The target is a thermonuclease family protein from Bradyrhizobium.

Target sequence: MTRLSTAFILGILLSEPLAAAENIVGRASVVDGDTVEVHGTRIRLWGIDAPESDQLCRGGDSELYRCGQKAATALAGILYAIPRPLTCIPRDQDKYGRVVAECKLGDPGPDIAHWMVSHGYALDWPQYSSGRYAQAQRRAENASVGMWAGSFVEPRRYRSCVKAGGRPSQCSDLQPSGSRGRTGRVNSWLREGNQSGEIK

Starting nanobody sequence: EVQLVESGGGLVQAGGSLRLFCAASGFTVSDYMMAWLRQAPGKRREWVALIFTNDKTFYAKSVKDRFTISRDNAKNTVSLQMNSLKPEDTAIYFCAKSNGKDVFDSGSWGQGTQVTVSS

Here is the predicted structure of the unmutated complex.
């Protein structure tokens, strides 16, 4: 008489390929105007300096605006407008342990530091960049875009003022004394910047 | 007093392997990000592999999964294991110490070691 046999099908277990080591490629979130985060790694954008998150600037109408927040929003805007992973080329590690890197939206793709400087949301930082973004900065200044539409304190000077106990509003409006006319602050920090300065 | 001495380069056929060594003196390798850079004839220097102070590692896309950077804190050395070598890996390889700004800019490199990959 026929026996019922339970067929046991042993499935072949295929091992997953060993996952590649974590890379500096991925979707980014914005920390501030020159800092992003990719897969839990903080990346300081190499060669540029954006206004601090609480820093103010004056627009073309001489009214105060939150230029640090505007820089961060603009950076977030370009990251979302081009929905490609960031590809970051590390340059160094700073004293806070952050990766210092050049980052592109895609590979190839636009350099987001170059875009930030070209639109007047950040400054070239020659002590880091050896002038990599100086031409983009001159173009932004000549076109009066972003911060160049009005006046601003260089972020390094702002940071030094806050570290010395100054308030954000005070440190955002550092000017020479007297009755001299007010103009945009072109290249003033280059004259004084022989050290790395503070990076948030 | 800071010195970096690279060794272990040579001629190898495509598909082969090499291990590079970097002996450091005048500083402790675990206190800094350490890097392997390379420069091919007629090209600019590029980074190859990094090891951060927290031991996290990063690799250039062209070498990922073929190269492995490691650090031996007891010997104060950094190594680069290079597998599945290709002719385009032919370059002078430099060991570099972080300066906090741009590892490409300084004289914080050793003399380099030549790697030549023949087809």
């Amino acid at each position: 008489m026929t026996r019922l046999s339970t067929a046991f099908i042993l499935g072949i277990l295929l091992s997953e390929p060993l996952a590649a080591a974590e890379n500096i490629v991925g979707r980014a979130s914005v920390v501030d105007g020159d800092t992003v985060e990719v897969h839990g790694t903080r990346i300081r954008l190499w060669g540029i300096d954006a206004p601090e998150s609480d820093q103010l600037c004056r627009g073309g109408d001489s009214e105060l605006y939150r230029c640090g927040q505007k820089a961060a929003t603009a950076l977030a805007g370009i990251l979302y407008a081009i929905p490609r992973p960031l590809t970051c080329i590390p340059r160094d590690q700073d004293k806070y342990g952050r990766v210092v890197a050049e980052c592109k939206l895609g590979d190839p793709g636009p350099d987001i530091a170059h875009w930030m400087v070209s639109h007047g949301y950040a400054l070239d930082w020659p002590q880091y960049s050896s002038g990599r973004y100086a031409q983009a900065q001159r173009r932004a200044e000549n076109a009066s875009v972003g911060m160049w539409a009005g006046s601003f304190v260089e972020p390094r000077r702002y940071r030094s003022c806050v570290k010395a106990g100054g308030r954000p509003s005070q440190c955002s409006d550092l000017q020479p004394s007297g009755s001299r006319g007010r103009t945009g602050r072109v290249n003033s920090w280059l004259r004084e910047g022989n050290q790395s300065g503070e990076i948030k | 007093e800071v010195q970096l001495v690279e060794s272990g380069g040579g001629l190898v056929q495509a598909g082969g392997s090499l291990r590079l060594f970097c002996a450091a003196s005048g500083f402790t390798v675990s206190d800094y990000m350490m890097a392997w850079l390379r420069q091919a004839p007629g090209k600019r220097r590029e980074w190859v592999a990094l090891i951060f102070t927290n031991d996290k590692t990063f690799y250039a896309k062209s070498v990922k999964d073929r190269f492995t950077i490691s650090r031996d804190n007891a010997k104060n050395t950094v190594s680069l294991q290079m597998n599945s070598l290709k002719p385009e890996d032919t370059a002078i390889y430099f060991c570099a110490k972080s300066n906090g700004k741009d590892v490409f800019d300084s004289g914080s490199w050793g003399q380099g070691t030549q790697v030549t990959v023949s087809s």

Every structure and every change in binding described here is a prediction, and none has been measured.

The starting nanobody is the first parent, and its G100, in CDR3, makes a backbone hydrogen bond to target D92. What would you expect G100I to do to binding? It is predicted to weaken it greatly, and the mutant has no reliable pose. Isoleucine is bulky and branches close to the backbone, so it may prevent a loop shape that glycine allows.

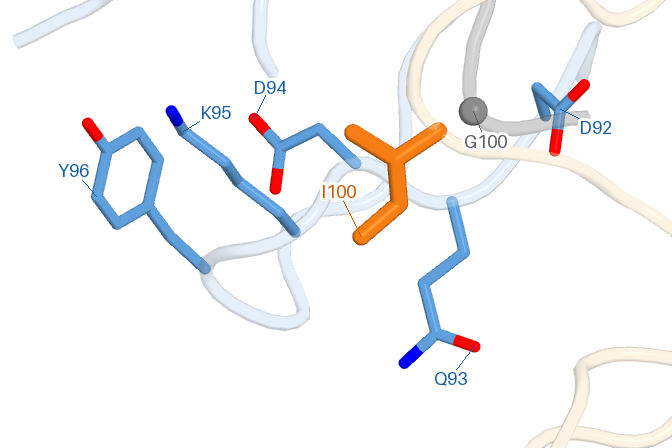
G100I is laid onto the parent's pose near target D92, Q93 and Y96, with the old side chain gray, the new one orange and target residues blue. Only one of the repeated predictions is pictured each time, with dashes for its possible hydrogen bonds; the text goes by what most predictions agree on, which may be fewer bonds.

The binder's N99 also hydrogen-bonds to target D92 through its backbone. Which should bind more tightly, the N99H mutant or the parent? The parent, according to the prediction. The mutant cannot be placed with confidence, though one possibility is that the histidine ring fits this turn less well than a small amide.

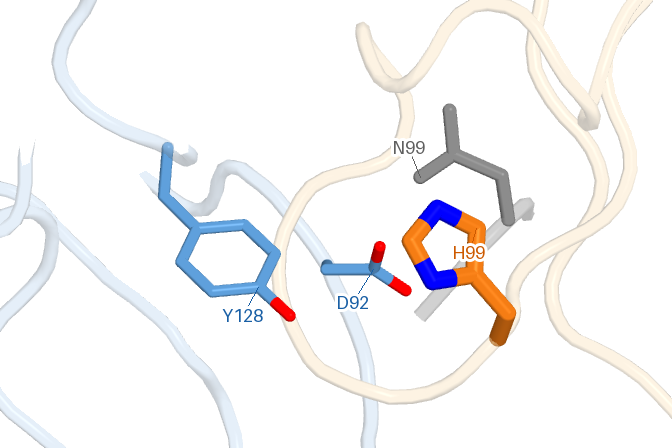
N99H is shown with target D92 and Y128.

Binder D102 rests against target W46, forms a salt bridge with R91 and bonds through its backbone to D92. Is D102E worth pursuing? No, its predicted binding is far worse, and no dependable complex emerges. The charge is unchanged and the side chain is just a methylene longer, which suggests that the acid's exact reach matters.

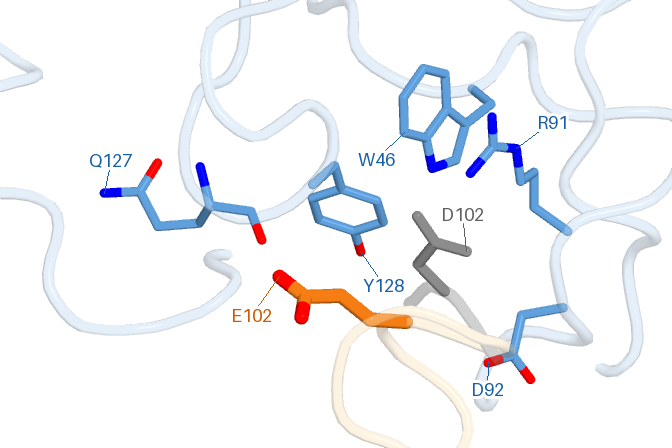
D102E is overlaid on the parent's pose beside target W46, R91 and D92.

In the binder's CDR2, F52 lies against target Q93 and V99, while D55 has no lasting contact. Does the F52L+D55G mutant lose affinity? No, it gains predicted affinity and becomes the parent. L52 keeps the same partners, and G55 makes no steady contact either. Binder V103 now packs against target R91, while binder S98 loses its hydrogen bond to target D92. Leucine may fit more easily, or glycine may relax the CDR2 turn, but neither substitution can be credited alone.

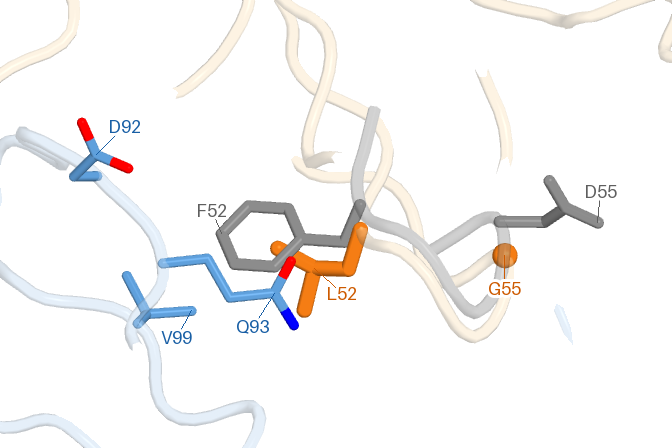
F52L+D55G is shown with target D92, Q93 and V99.

Binder G100 and V103 both bond to target D92 through their backbones, and V103 also packs against target R91 and pairs with its backbone. Is it true that G100W+V103D would impair recognition? Yes, predicted recognition is severely impaired, with no trustworthy pose. Tryptophan could distort the turn, and aspartate could be repelled by target D92, but their effects cannot be separated here.

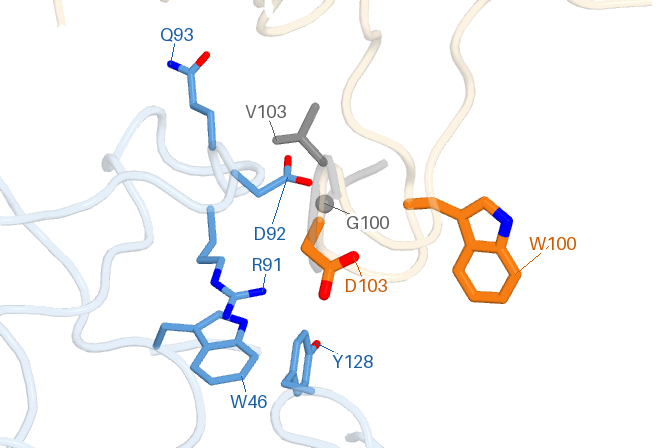
G100W+V103D is laid onto the parent's pose near target W46, R91 and D92.

Binder D105, further along CDR3, has no steady partner on the target. What, if anything, would D105K do to the strength of binding? It is predicted to strengthen it, and the substitution is carried forward. K105 hydrogen-bonds to target S130. Elsewhere, binder K61 and K64 gain packing against target E22, and binder W47 takes over from F58 and K64 at target N23, while F58 also leaves target T41. The longer lysine probably reaches a partner that aspartate cannot, and the reversed charge may help too.

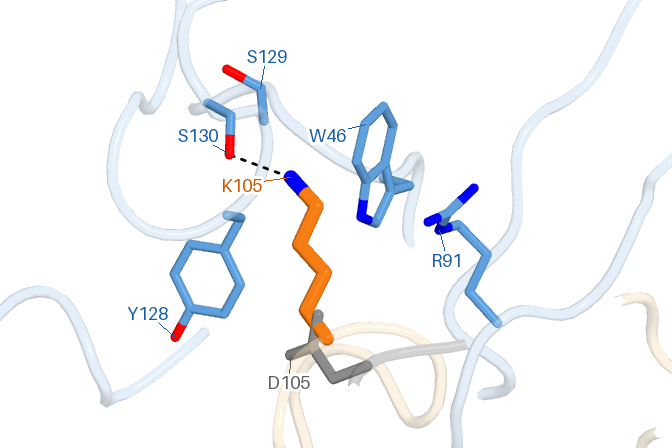
D105K is shown with target Y128, S129 and S130.

Binder K56, in CDR2, hydrogen-bonds to target T41 and to the backbone of target H39. Between the K56D mutant and the parent, which binds more tightly? The parent is expected to. D56 only grazes target L18, and binder K61 comes away from target E22. Aspartate is short and its side chain cannot donate hydrogen bonds as lysine's does, which plausibly explains the loss.

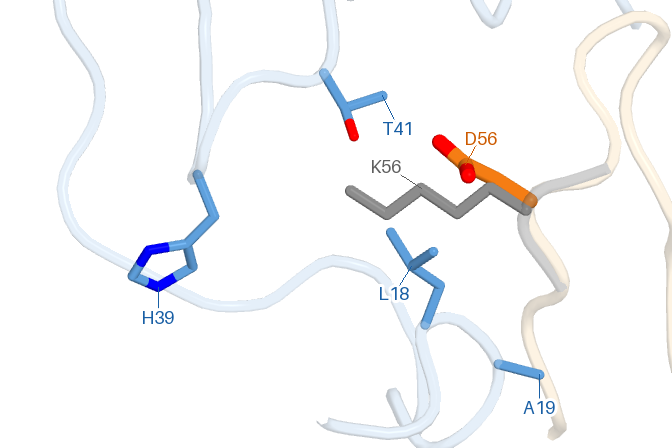
K56D is shown with target L18, H39 and T41.

Binder L50 sits against target P90, and binder F58 against target I24. Is the L50Q+F58S mutant worth pursuing for binding? No, it is computed to bind far worse, and its position on the target is uncertain. Both CDR2 substitutions put polar groups where nonpolar surfaces meet, so the pair probably gives up hydrophobic packing, though the share of each is unknown.

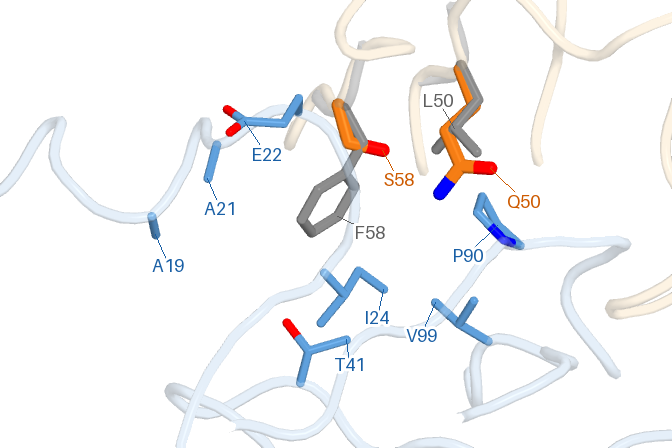
L50Q+F58S is overlaid on the parent's pose near target I24, T41, P90 and V99.

Alongside binder K56, with its bonds to target H39 and T41, binder Y59 pairs backbone to backbone with target N23. Does K56F+Y59D cost affinity? Yes, a great deal of predicted affinity is lost. D59 keeps the backbone bond, but F56 merely brushes target T41, and binder W47 and K61 lose their packing against target N23 and E22, respectively. Removing lysine's hydrogen bonds may contribute, as in K56D, and so may placing an acid near target E22.

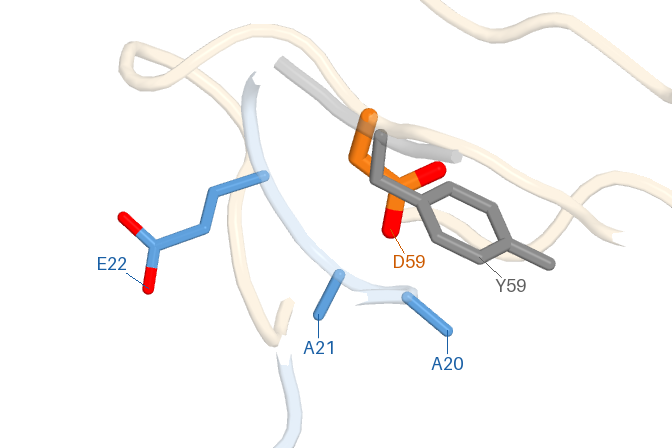
Y59D is shown with target A20, A21 and E22.

In the parent, D102 hydrogen-bonds to target W46 and D92 and forms a salt bridge with target R91, against which both it and binder F104 pack. Would you agree that D102T+F104Y impairs recognition? The prediction says it does, and badly, leaving no convincing pose. Losing the aspartate is a plausible cause, given the result for D102E, but the added tyrosine hydroxyl is not tested alone.

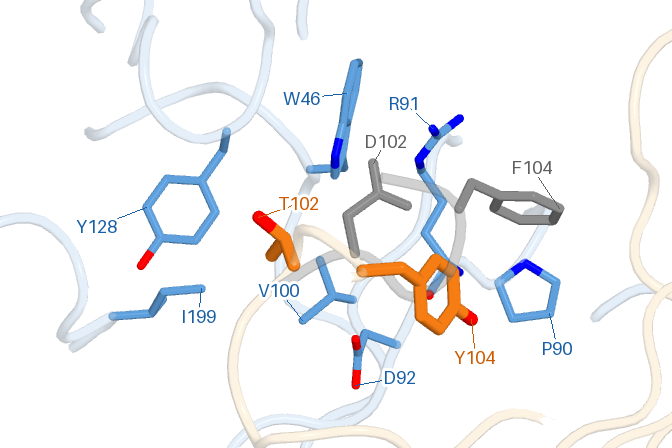
D102T+F104Y is laid onto the parent's pose beside target W46, P90, R91 and D92.

The backbone of binder V103 bonds to target D92 and to the backbone of target R91. What would you expect from V103E? Binding is predicted to weaken sharply, and the mutant finds no reliable placement. Glutamate can in principle make the same backbone bonds, so its side chain is the likely trouble, perhaps because it brings a charge that prefers water close to the acidic D92 of the target.

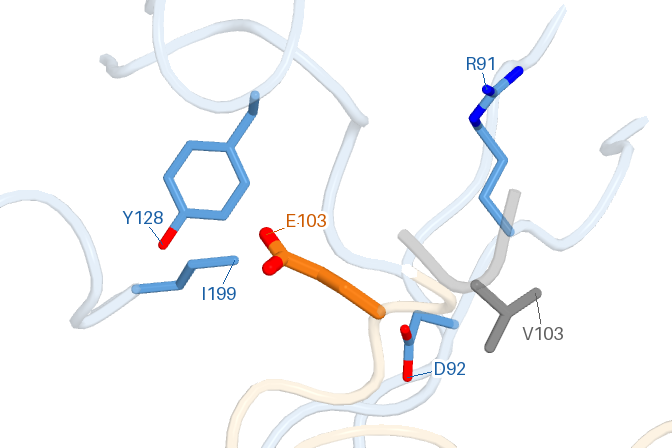
V103E is overlaid on the parent's pose near target R91, D92, Y128 and I199.

Binder S98, near the start of CDR3, makes only glancing contact with target D92 and Q93. Which binds more tightly, the S98H mutant or the parent? The parent does, by a wide predicted margin. No dependable pose shows where the histidine goes, but the ring may need more room than the loop has. A residue with little contact can still matter by being small.

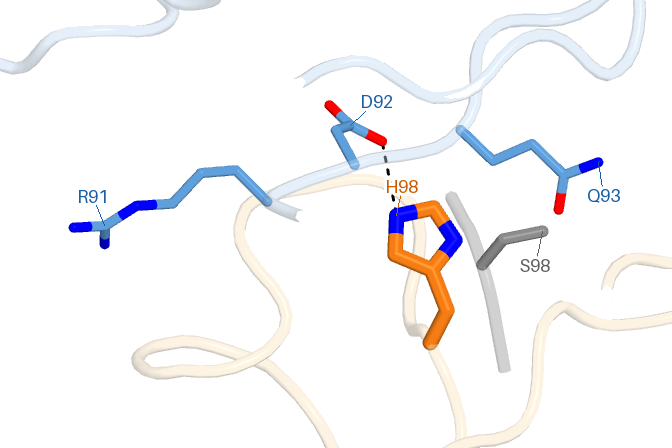
S98H is shown with target R91, D92 and Q93.

Binder L52 lies against target Q93 and V99, while binder V103 holds target R91 and D92 through its backbone. Is L52V+V103H worth taking further? No, its modelled binding is much worse, and the bound arrangement is unresolved. Valine may be too short at position 52, or histidine too polar and bulky at 103, and this mutant cannot distinguish the two.

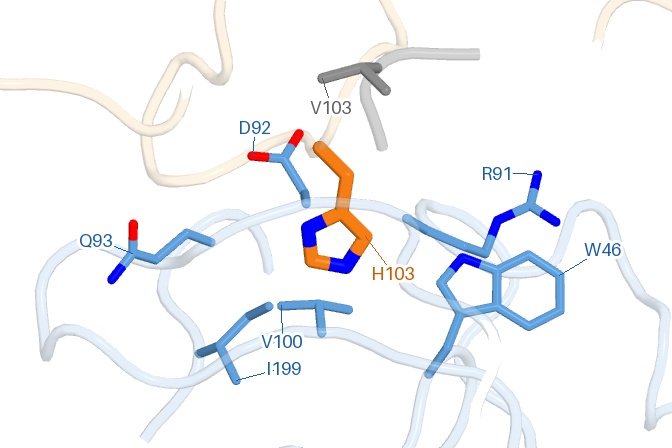
V103H is laid onto the parent's pose near target W46, R91, D92 and Q93.

The parent still has S98, lightly touching target D92 and Q93. Does the S98Y mutant lose affinity? Yes, predicted affinity falls. Y98 hydrogen-bonds to the backbone of target P90 and packs against P90, R91 and D92, but the whole pose shifts. Binder M33 trades its packing at target D92 for new contacts with Q93 and V99, and binder W47 and L52 part from target N23 and Q93, respectively. As with histidine, a ring seems hard to accommodate here, and the new contacts apparently do not repay the rearrangement.

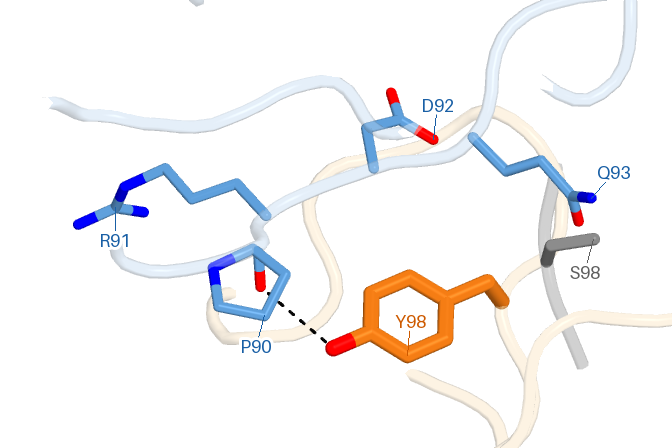
S98Y is shown with target P90, R91, D92 and Q93.

Binder T53 hydrogen-bonds to target Q93 through both backbone and side chain, and binder V103 has its backbone bonds to target R91 and D92. Is it true that T53E+V103L would impair recognition? Yes, recognition is predicted to suffer. L103 keeps those bonds and adds packing against both partners. E53 still bonds to target Q93, but the backbone bond disappears, as does the packing of binder L52 there. The looser hold on Q93 is a reasonable suspect, although neither substitution is isolated.

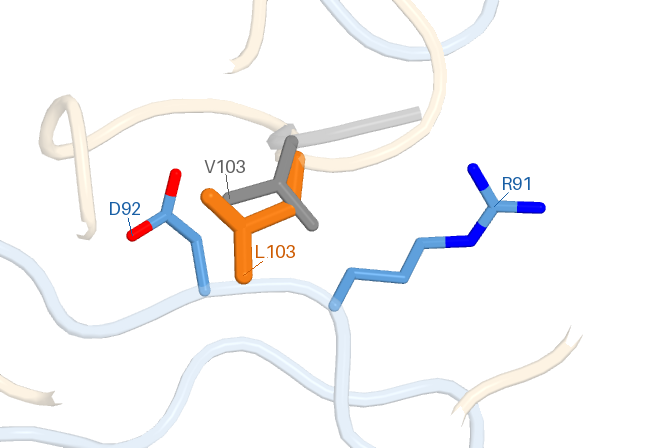
V103L is shown with target R91 and D92.

Binder F104, in CDR3, rests against target R91. What would you expect F104R to do to the strength of binding? It is predicted to strengthen it, and the mutant becomes the parent. R104 still packs against target R91, despite their like charges, and forms a salt bridge with target E102. Binder F58 gains target N23 and P90, binder W47 moves from those residues to I89, and binder K56 loses its bond to target T41. Arginines can stack their flat ends together, and the nearby acid probably offsets the repulsion.

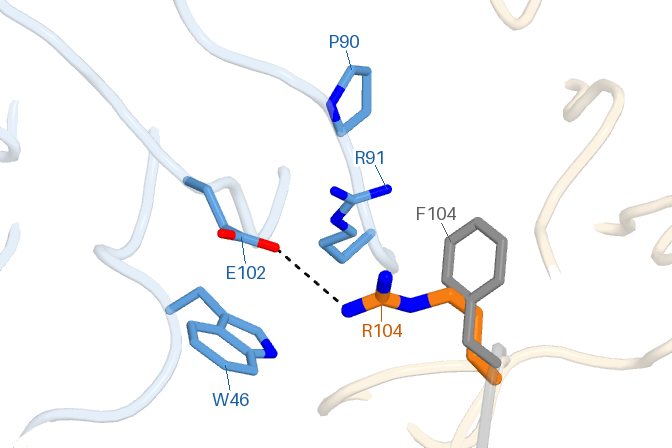
F104R is shown with target W46, P90, R91 and E102.

Binder F58 now spans target A21, N23, I24 and P90. Compare the F58L mutant with the parent: which binds more tightly? The prediction favors the parent. L58 keeps target I24 and P90 but no longer reaches A21 or N23. Among other shifts, binder W47 gains a hydrogen bond to the backbone of target P90, while binder D102 loses its bond to target W46. The broad aromatic ring seems to cover this patch better than leucine can.

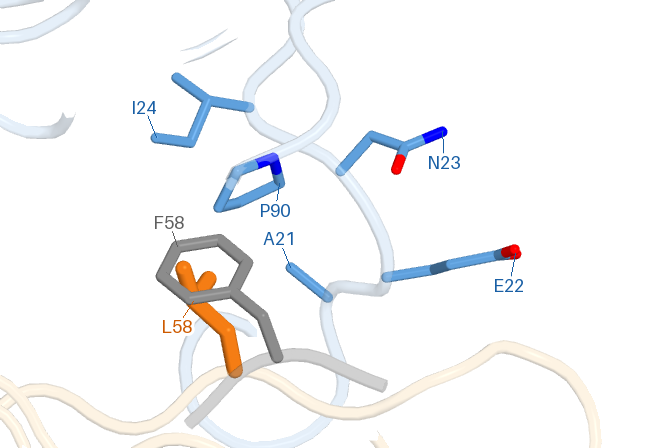
F58L is shown with target A21, N23, I24 and P90.

The best design of the series carries F52L+D55G+F104R+D105K. It is predicted to bind far better than the starting nanobody, and its interface is modelled with confidence.

Final sequence: EVQLVESGGGLVQAGGSLRLFCAASGFTVSDYMMAWLRQAPGKRREWVALILTNGKTFYAKSVKDRFTISRDNAKNTVSLQMNSLKPEDTAIYFCAKSNGKDVRKSGSWGQGTQVTVSS

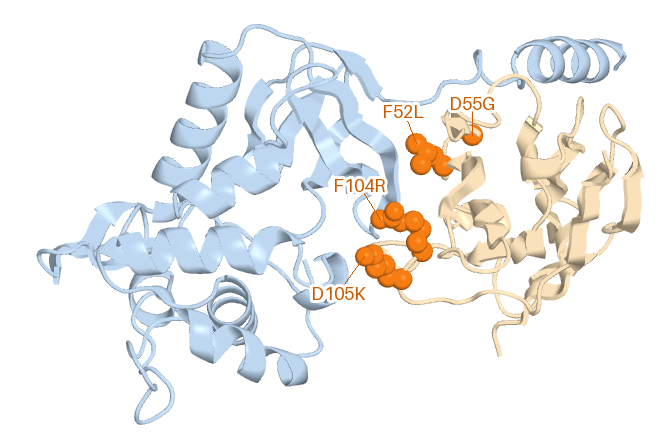
The whole final complex is shown with the target pale blue, the binder pale orange and the side chains that differ from the start as orange spheres.

The predictions favor a binder whose CDR3 backbone, from N99 to V103, gathers around target D92 and pairs with target R91. That stretch does best with asparagine at 99, glycine at 100, the short acid aspartate at 102 beside target W46, and a compact nonpolar residue such as valine at 103, all preceded by a small serine at 98. Just beyond it, long basic side chains are favored: arginine at 104 for target R91 and E102, and lysine at 105 for target S130.

Outside CDR3, the favored binder keeps nonpolar W47 and L50 against target I89 and P90, and aromatic F58 across target A21, N23, I24 and P90. Binder M33, L52 and T53 meet target Q93, with leucine at 52 supported only in company with glycine at 55. Lysine is preferred to aspartate at binder position 56, even though its bond to target T41 does not persist. The predictions argue against rings at binder positions 98 and 99, bulk at 100, a longer acid at 102, a negative charge at 103, and polar replacements for 50 and 58 together.